The target was the endoribonuclease YbeY from Myxococcia, a member of a bacterial family involved in ribosomal RNA maturation. The site ran from its N-terminal strand and an arginine-rich loop, across neighbouring strands, to a helix and some acidic loops.

Target sequence: MPVTLLRRRRKGAAGGSTLVVRRAVLEALADASAEARSVAVLLTDDAEIRGLNAGFRGFDKPTDVLAFALDDAGESAEAAPTEGESAKGEGELGDIVISVERARSQAASRRVTLDSELELLAVHGALHLLGYDHDVPARAKRMRAKTRAIRARLRRGRT

Starting minibinder, 74 residues: QDVVDLDSGSPTDQKAAREFYFRPLRAALKYNIRIYRRKIRKALKKGDKKKAKEIFEALIKRLFEVVDHILFGQ

Predicted complex (target, then binder):
């Protein structure tokens, strides 16, 4: 199955539409012609994502979304892989972890709905799995443009 | 669409929960090995075998920490 949704039932992980998150990831995969790849998305709280981040990077700091790439296609010493190109085919692409608690706080600060913020974070996580990044200005510009296009398509698909 | 409940008692959801954490575990182990391997190669290029061994020992400790954080919530 291309996208698996997992969720904690704890207070900090409560709320938000899992369908919105699933559609956001599916649309990002479709944009990269990666529909045959599998992604798991965990909806959780700050405490769990913080522990996962500490395990992953060795730093104990809050984060809103983590992407665990199971493909190493984005790490070439000689050349950066083409964004999205290595994602084609079948198999595990990676995992996305979202703090619903932090998404809620960010949505309030930005005056958008929780679902709108979860959509943004899911698209960002999926794009990271697909080889996009915002480490330098040119890559950040492409990632922002891709995010905007995907979200526009998601909006057009809503009744 | 069905959502796996990580806190559920159902056998299907419990299996999916256990299987899920091995995925970020694998990614985290690979990432940390790559980072430390780069540092070890750098020390060896300089001929500093003592430093390279110290970095390797730190990697081993780090891998235990990765397992503790991701599988055991430590």
């Amino acid at each position: 199955m291309p996208v698996t949704l997992l969720r904690r039932r704890r207070k900090g992980a409560a709320g938000g539409s899992t369908l919105v998150v699933r559609r956001a990831v599916l649309e990002a995969l479709a944009d990269a012609s990666a529909e045959a790849r599998s992604v798991a998305v965990l909806l959780t709280d700050d405490a769990e994502i913080r522990g996962l981040n500490a395990g992953f990077r060795g730093f104990d700091k809050p984060t809103d979304v983590l992407a665990f790439a199971l493909d190493d296609a984005g790490e070439s010493a000689e050349a950066a892989p083409t964004e999205g190109e290595s994602a084609k085919g079948e198999g595990e692409l990676g995992d996305i972890v979202i703090s619903v608690e932090r998404a809620r706080s960010q949505a309030a600060s930005r005056r958008v709905t929780l679902d709108s913020e979860l959509e943004l974070l899911a698209v960002h996580g999926a794009l990271h799995l697909l080889g996009y990044d915002h480490d330098v200005p040119a890559r950040a510009k492409r990632m922002r443009a891709k995010t905007r296009a995907i979200r526009a398509r998601l909006r057009r698909g809503r009744t | 669409q069905d959502v796996v409940d990580l806190d559920s008692g159902s056998p299907t959801d419990q299996k999916a929960a256990r299987e899920f954490y091995f995925r970020p575990l694998r990614a985290a182990l690979k990432y940390n090995i790559r980072i430390y391997r780069r540092k070890i190669r750098k020390a060896l290029k300089k001929g500093d075998k003592k430093k390279a061994k110290e970095i390797f020992e730190a990697l081993i400790k780090r891998l235990f920490e990765v397992v503790d954080h991701i599988l055991f919530g430590q």

All structures and outcomes were computed, not measured, and reflect how a model judged each variant's interface. Each change was made to the best binder so far, the template, and was carried forward only if it brought a predicted gain.

## Serine 8 to glycine

Changing serine 8 to glycine left the modelled interface essentially unchanged. Neither residue made a lasting contact with the target from this spot in the binder's N-terminal loop.

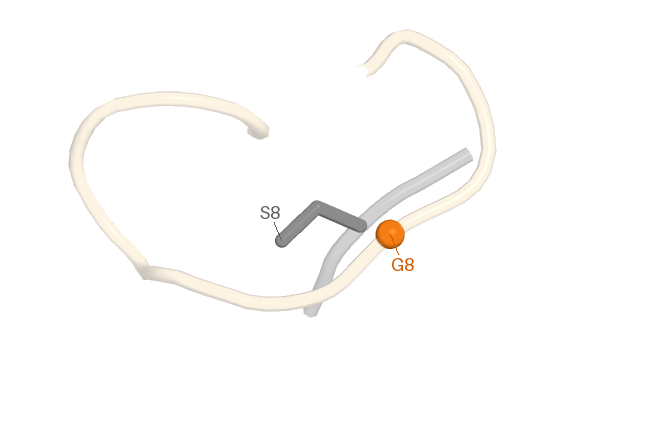
Serine 8 to glycine, with the old side chain gray and the new residue orange; target residues, blue in the close-ups, are too distant to appear here. Each close-up shows one of several predicted models, with close polar atoms joined by dashes; a bond that most other predictions lack is treated as absent in the text.

## Leucine 6 to valine

Leucine 6 to valine brought a large predicted loss. This loop leucine had rested against the target's Leu6, Arg7, Arg8 and Leu42, with backbone hydrogen bonding to Arg7. The variant could not be placed reliably, perhaps because valine was too short to fill that space.

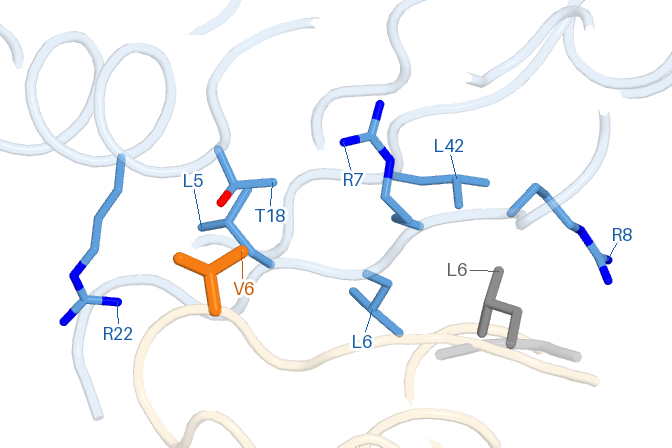
Leucine 6 to valine, overlaid on the template's pose, with target Leu6, Arg7, Arg8 and Leu42.

## Valine 3 to tyrosine

With valine 3 to tyrosine, the modelled interface deteriorated sharply. Tyrosine touched the same target residues, Leu5, Arg7 and Thr18, but further along the loop, binder Leu6 lost target Leu42. The bulky ring may have shifted the segment.

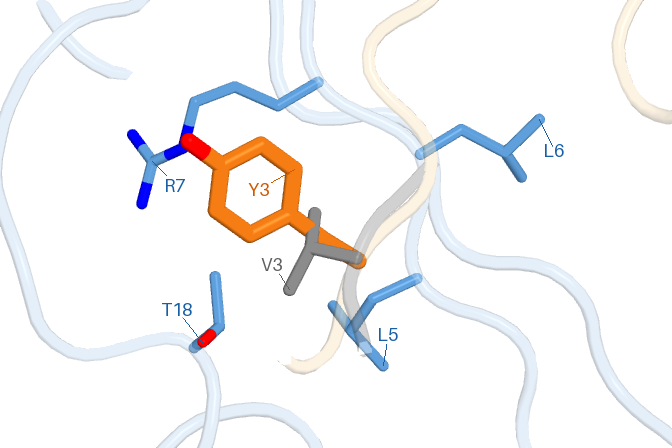
Valine 3 to tyrosine, with target Leu5, Arg7 and Thr18.

## Aspartate 5 to glycine

Aspartate 5 to glycine caused a large predicted loss. The aspartate had formed a salt bridge with target Arg9, and without it no dependable pose emerged. Glycine removed the charge and probably loosened the loop as well.

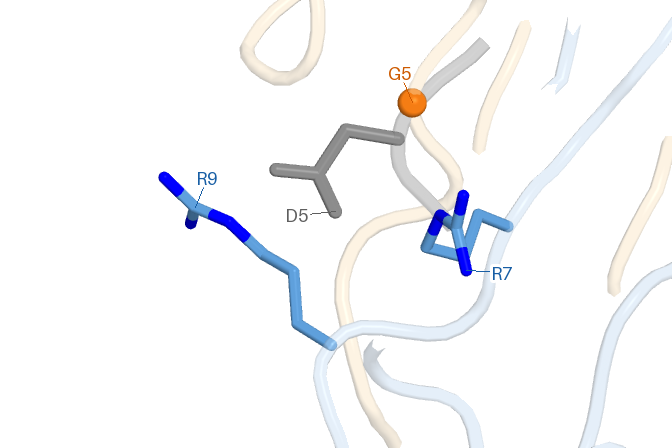
Aspartate 5 to glycine, with target Arg7 and Arg9.

## Alanine 27 to leucine

On changing alanine 27 to leucine, the modelled interface deteriorated badly. The alanine, in the binder's first helix, had sat against target Phe68. Leucine may have been too long for the gap, though the variant's placement was uncertain.

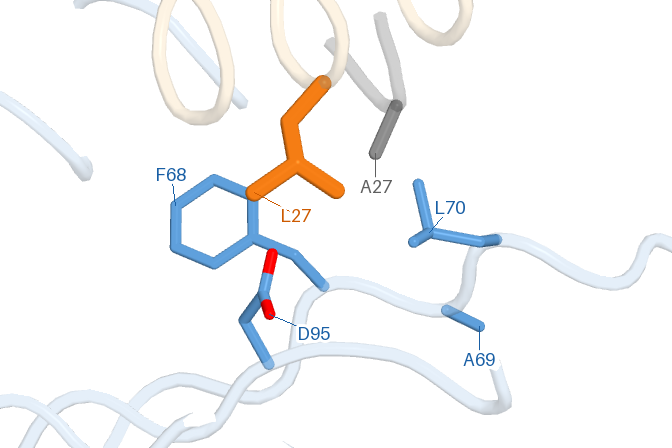
Alanine 27 to leucine, overlaid on the template's pose, with target Phe68, Ala69 and Leu70.

## Arginine 62 to asparagine

Arginine 62 to asparagine gave a large predicted loss. From the second helix, arginine had hydrogen-bonded to the backbone of target Ala54 and Gly55, which the shorter asparagine apparently could not reach. Binder Val66 picked up target Gly55, while binder Arg23 lost its packing against target Glu92.

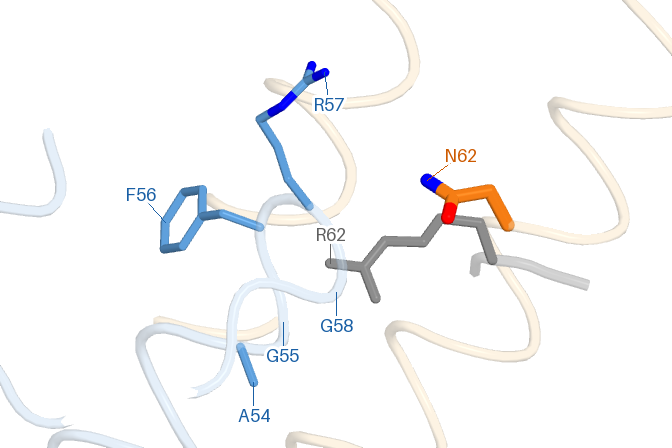
Arginine 62 to asparagine, with target Ala54, Gly55 and Phe56.

## Alanine 27 to arginine

Alanine 27 to arginine produced a steep predicted loss. The small contact with target Phe68 gave way to a complex with no trustworthy arrangement. As with leucine, crowding was a plausible cause, here compounded by a charge beside a hydrophobic surface.

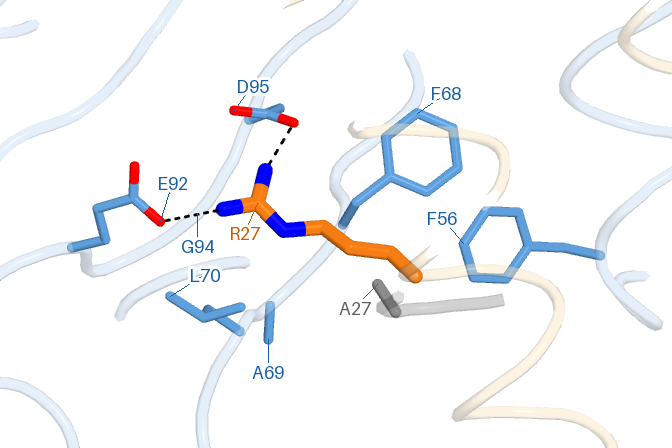
Alanine 27 to arginine, with target Phe56, Phe68 and Leu70.

## Alanine 27 to valine

With alanine 27 to valine, the modelled interface improved, and this variant became the template. Where alanine had reached only target Phe68, valine also met Phe56 and Leu70. Its compact, branched shape seemed to fill a hydrophobic hollow that could not take longer side chains. Elsewhere, binder Tyr31 gained target Arg57, and binder Val3 lost target Arg7.

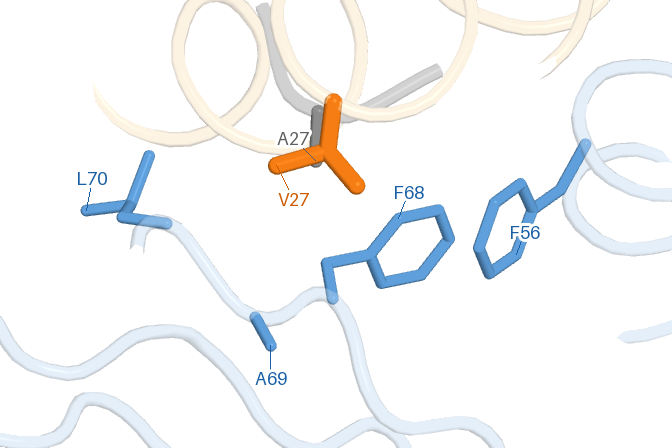
Alanine 27 to valine, with target Phe56, Phe68 and Leu70.

## Alanine 16 to isoleucine

Alanine 16 to isoleucine made no appreciable difference to the modelled interface. Both residues only grazed target Leu6 from the first helix, so the added bulk apparently found little to engage.

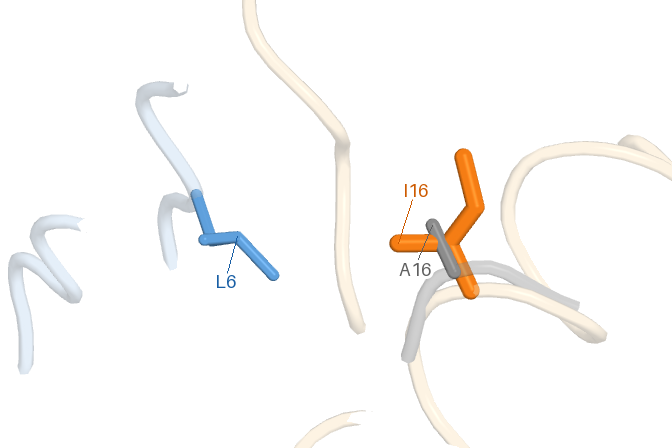
Alanine 16 to isoleucine, with target Leu6.

## Tyrosine 31 to phenylalanine

Tyrosine 31 to phenylalanine led to a predicted loss. This first-helix ring kept target Phe56 but lost Arg57, suggesting that the hydroxyl helped it reach the polar neighbour. Contacts gained in the binder's loop, Val3 with target Arg7 and Asp7 with target Arg10, did not compensate.

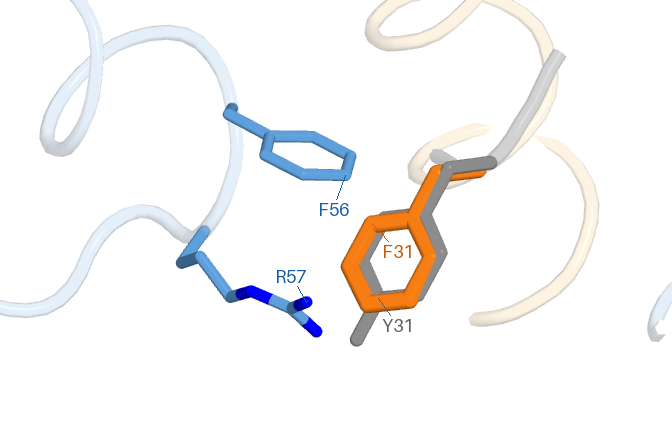
Tyrosine 31 to phenylalanine, with target Phe56 and Arg57.

## Lysine 30 to isoleucine

After lysine 30 to isoleucine, the modelled interface deteriorated. Lysine had formed a salt bridge from the first helix to target Asp72, whereas isoleucine found no stable partner. Binder Arg34 took over that bridge, but the acidic loop still seemed to prefer a basic residue at position 30.

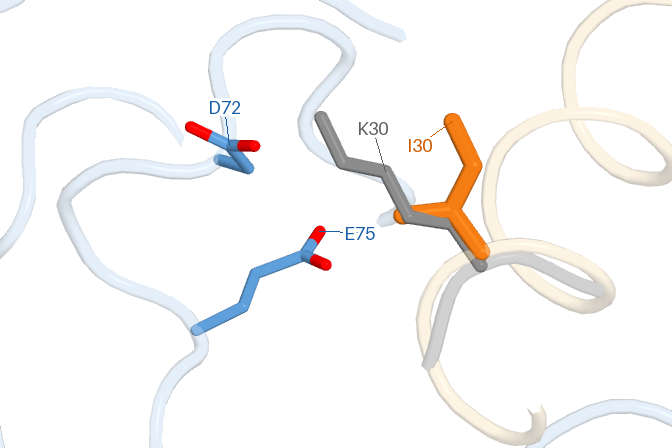
Lysine 30 to isoleucine, with target Asp72 and Glu75.

## Tyrosine 31 to lysine

Tyrosine 31 to lysine resulted in a large predicted loss. Lysine still touched target Phe56 but not the like-charged Arg57, and binder Asn32 lost its hydrogen bond to the Phe56 backbone. A flexible chain probably supported this patch less well than a ring.

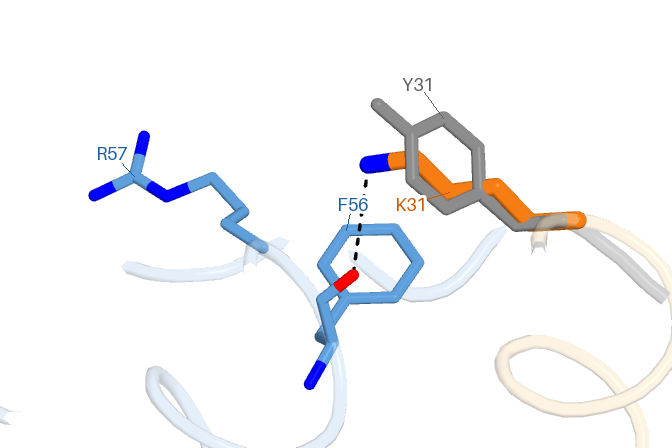
Tyrosine 31 to lysine, with target Phe56 and Arg57.

## Arginine 34 to methionine

For arginine 34 to methionine, the result was a predicted loss. In the template, this first-helix arginine lay against target Glu75 and formed a salt bridge with it. Methionine merely brushed target Ala77, so the missing charge pair was the likely cost.

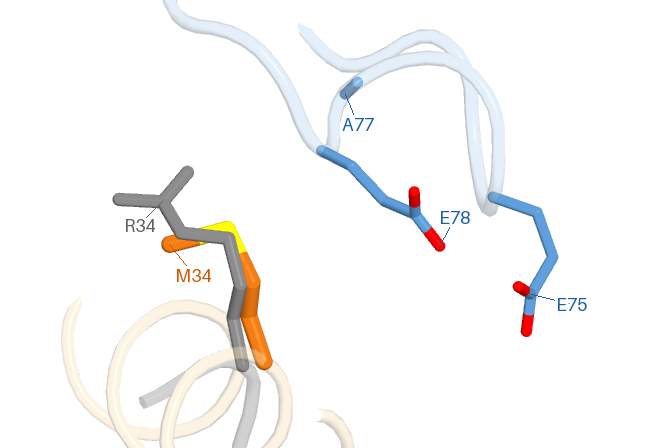
Arginine 34 to methionine, with target Glu75, Ala77 and Glu78.

## Aspartate 7 to alanine

With aspartate 7 to alanine, the modelled interface deteriorated severely. This loop aspartate had paired with the charge of target Arg8 and hydrogen-bonded to the Arg9 backbone. A methyl group can do neither, which may explain why the variant had no well-defined position on the target.

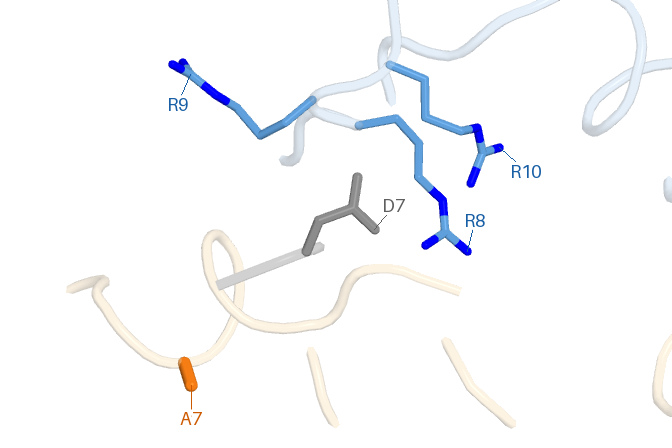
Aspartate 7 to alanine, overlaid on the template's pose, with target Arg8, Arg9 and Arg10.

## Tyrosine 31 to methionine

Tyrosine 31 to methionine brought a heavy predicted loss. Methionine kept target Phe56 but lost Arg57, binder Asn32 again lost its hydrogen bond, and binder Arg34 no longer packed against target Glu75. Since phenylalanine had cost less than either flexible chain, both ring and hydroxyl appeared to contribute.

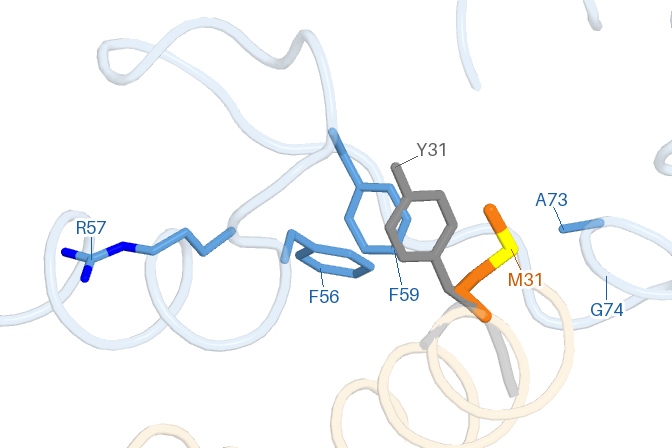
Tyrosine 31 to methionine, with target Phe56, Arg57 and Phe59.

## Valine 4 to phenylalanine

Changing valine 4 to phenylalanine made the modelled interface deteriorate. This loop position retained its backbone hydrogen bonds to target Leu5 and Arg7 and its packing against target Leu6. The ring added target Thr4, and new hydrogen bonds appeared further along the loop, so the contacts did not explain the loss.

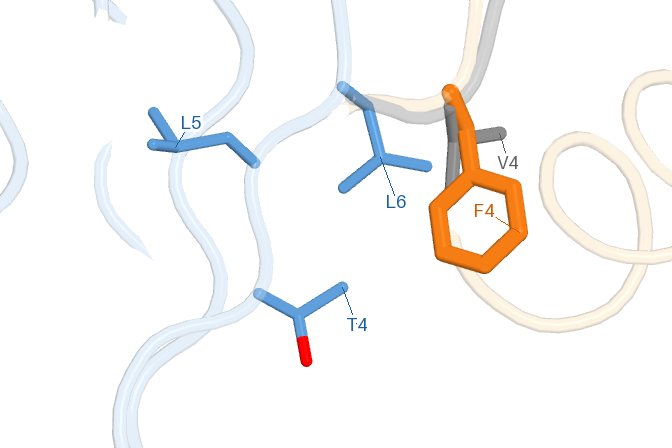
Valine 4 to phenylalanine, with target Thr4, Leu5 and Leu6.

## Arginine 23 to methionine

Arginine 23 to methionine gave a large predicted loss. From the first helix, arginine had touched target Leu70 and formed salt bridges with Glu92 and Asp95. Methionine lay against target Ala40, Leu42 and Asp95, while binder Val27 lost target Leu70 and binder Lys30 lost its bridge to target Asp72. The arginine's charge pairs probably helped position the helix.

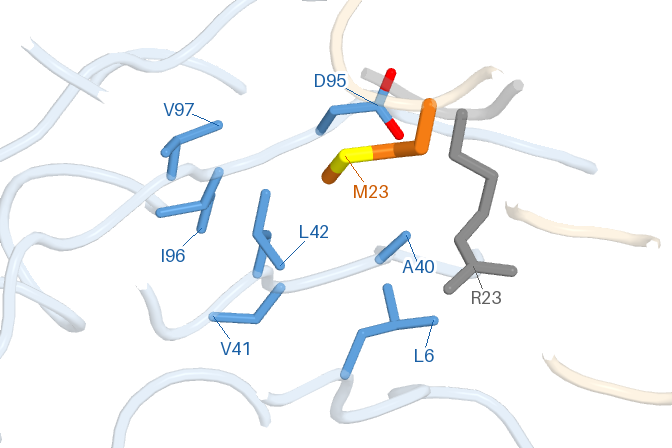
Arginine 23 to methionine, with the template overlaid on the variant's pose, beside target Ala40, Leu42 and Asp95.

## Proline 24 to leucine

Proline 24 to leucine yielded a predicted gain, and the variant became the template. Proline had touched only target Phe68, whereas leucine also reached Leu52 and Asp95. Fuller packing, and perhaps a more regular first helix without proline, seemed to outweigh losses elsewhere. Binder Tyr21 and Arg34 stopped packing against target Leu52 and Glu75, respectively, and binder Lys30 exchanged its salt bridge with target Asp72 for a hydrogen bond to that residue's backbone.

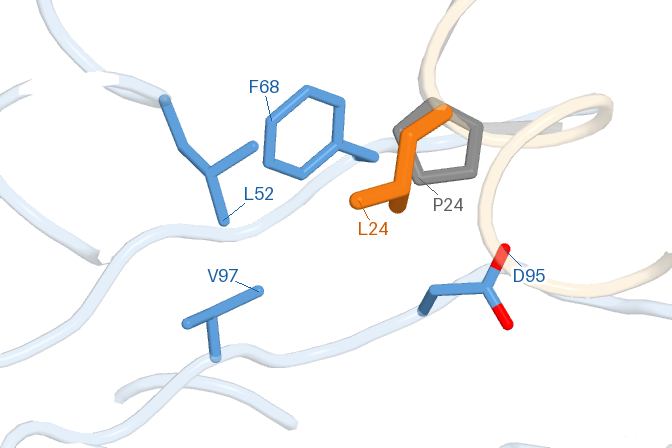
Proline 24 to leucine, with target Leu52, Phe68 and Asp95.

## Arginine 34 to tyrosine

Arginine 34 to tyrosine left the modelled interface about the same and was not kept. Arginine now only skimmed target Asp72, Ala73 and Gly74, while tyrosine settled against Gly74, Ser76 and Ala77. Unlike the earlier methionine, it replaced an arginine that no longer engaged target Glu75, so there was probably little to lose.

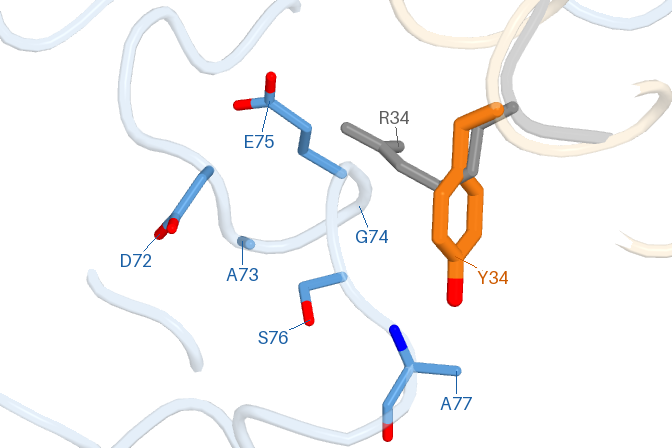
Arginine 34 to tyrosine, with the target's Asp72 through Ala77.

## The final design

The best design combined alanine 27 to valine with proline 24 to leucine. Its interface was modelled with confidence and represented a large predicted gain over the start.

Final sequence: QDVVDLDSGSPTDQKAAREFYFRLLRVALKYNIRIYRRKIRKALKKGDKKKAKEIFEALIKRLFEVVDHILFGQ

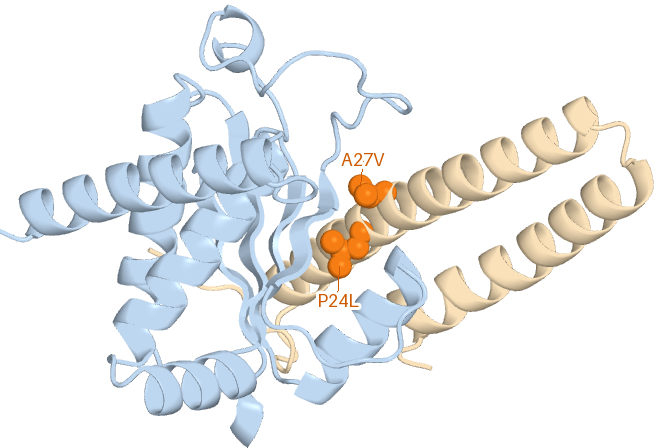
The final complex, with the target pale blue, the binder pale orange and its changed side chains, Leu24 and Val27, as orange spheres.

## What the predictions favored

Along the target's N-terminal strand, the predictions favored a binder loop paired backbone to backbone, with valines at positions 3 and 4, leucine at 6, and aspartates at 5 and 7 facing the target's arginines. Aromatic replacements at 3 and 4 fared worse, as did trimming 5, 6 or 7.

On the first helix, they favored hydrophobic residues sized to the surface around target Phe56 and Phe68: leucine at 24, valine at 27 and tyrosine at 31. Binder Phe20 and Tyr21 also sat in the interface but were never varied. Around this core, long basic side chains were preferred: Arg23 for target Glu92 and Asp95, Lys30 for target Asp72, and Arg62 for the backbone of the target's helix.

Binder positions 8 and 16 tolerated the changes tried, and arginine at 34 seemed to matter only while it reached target Glu75. The main things to avoid on the helices, by these predictions, were long side chains at 27, removing the ring at 31, and giving up the basic residues at 23, 30 and 62.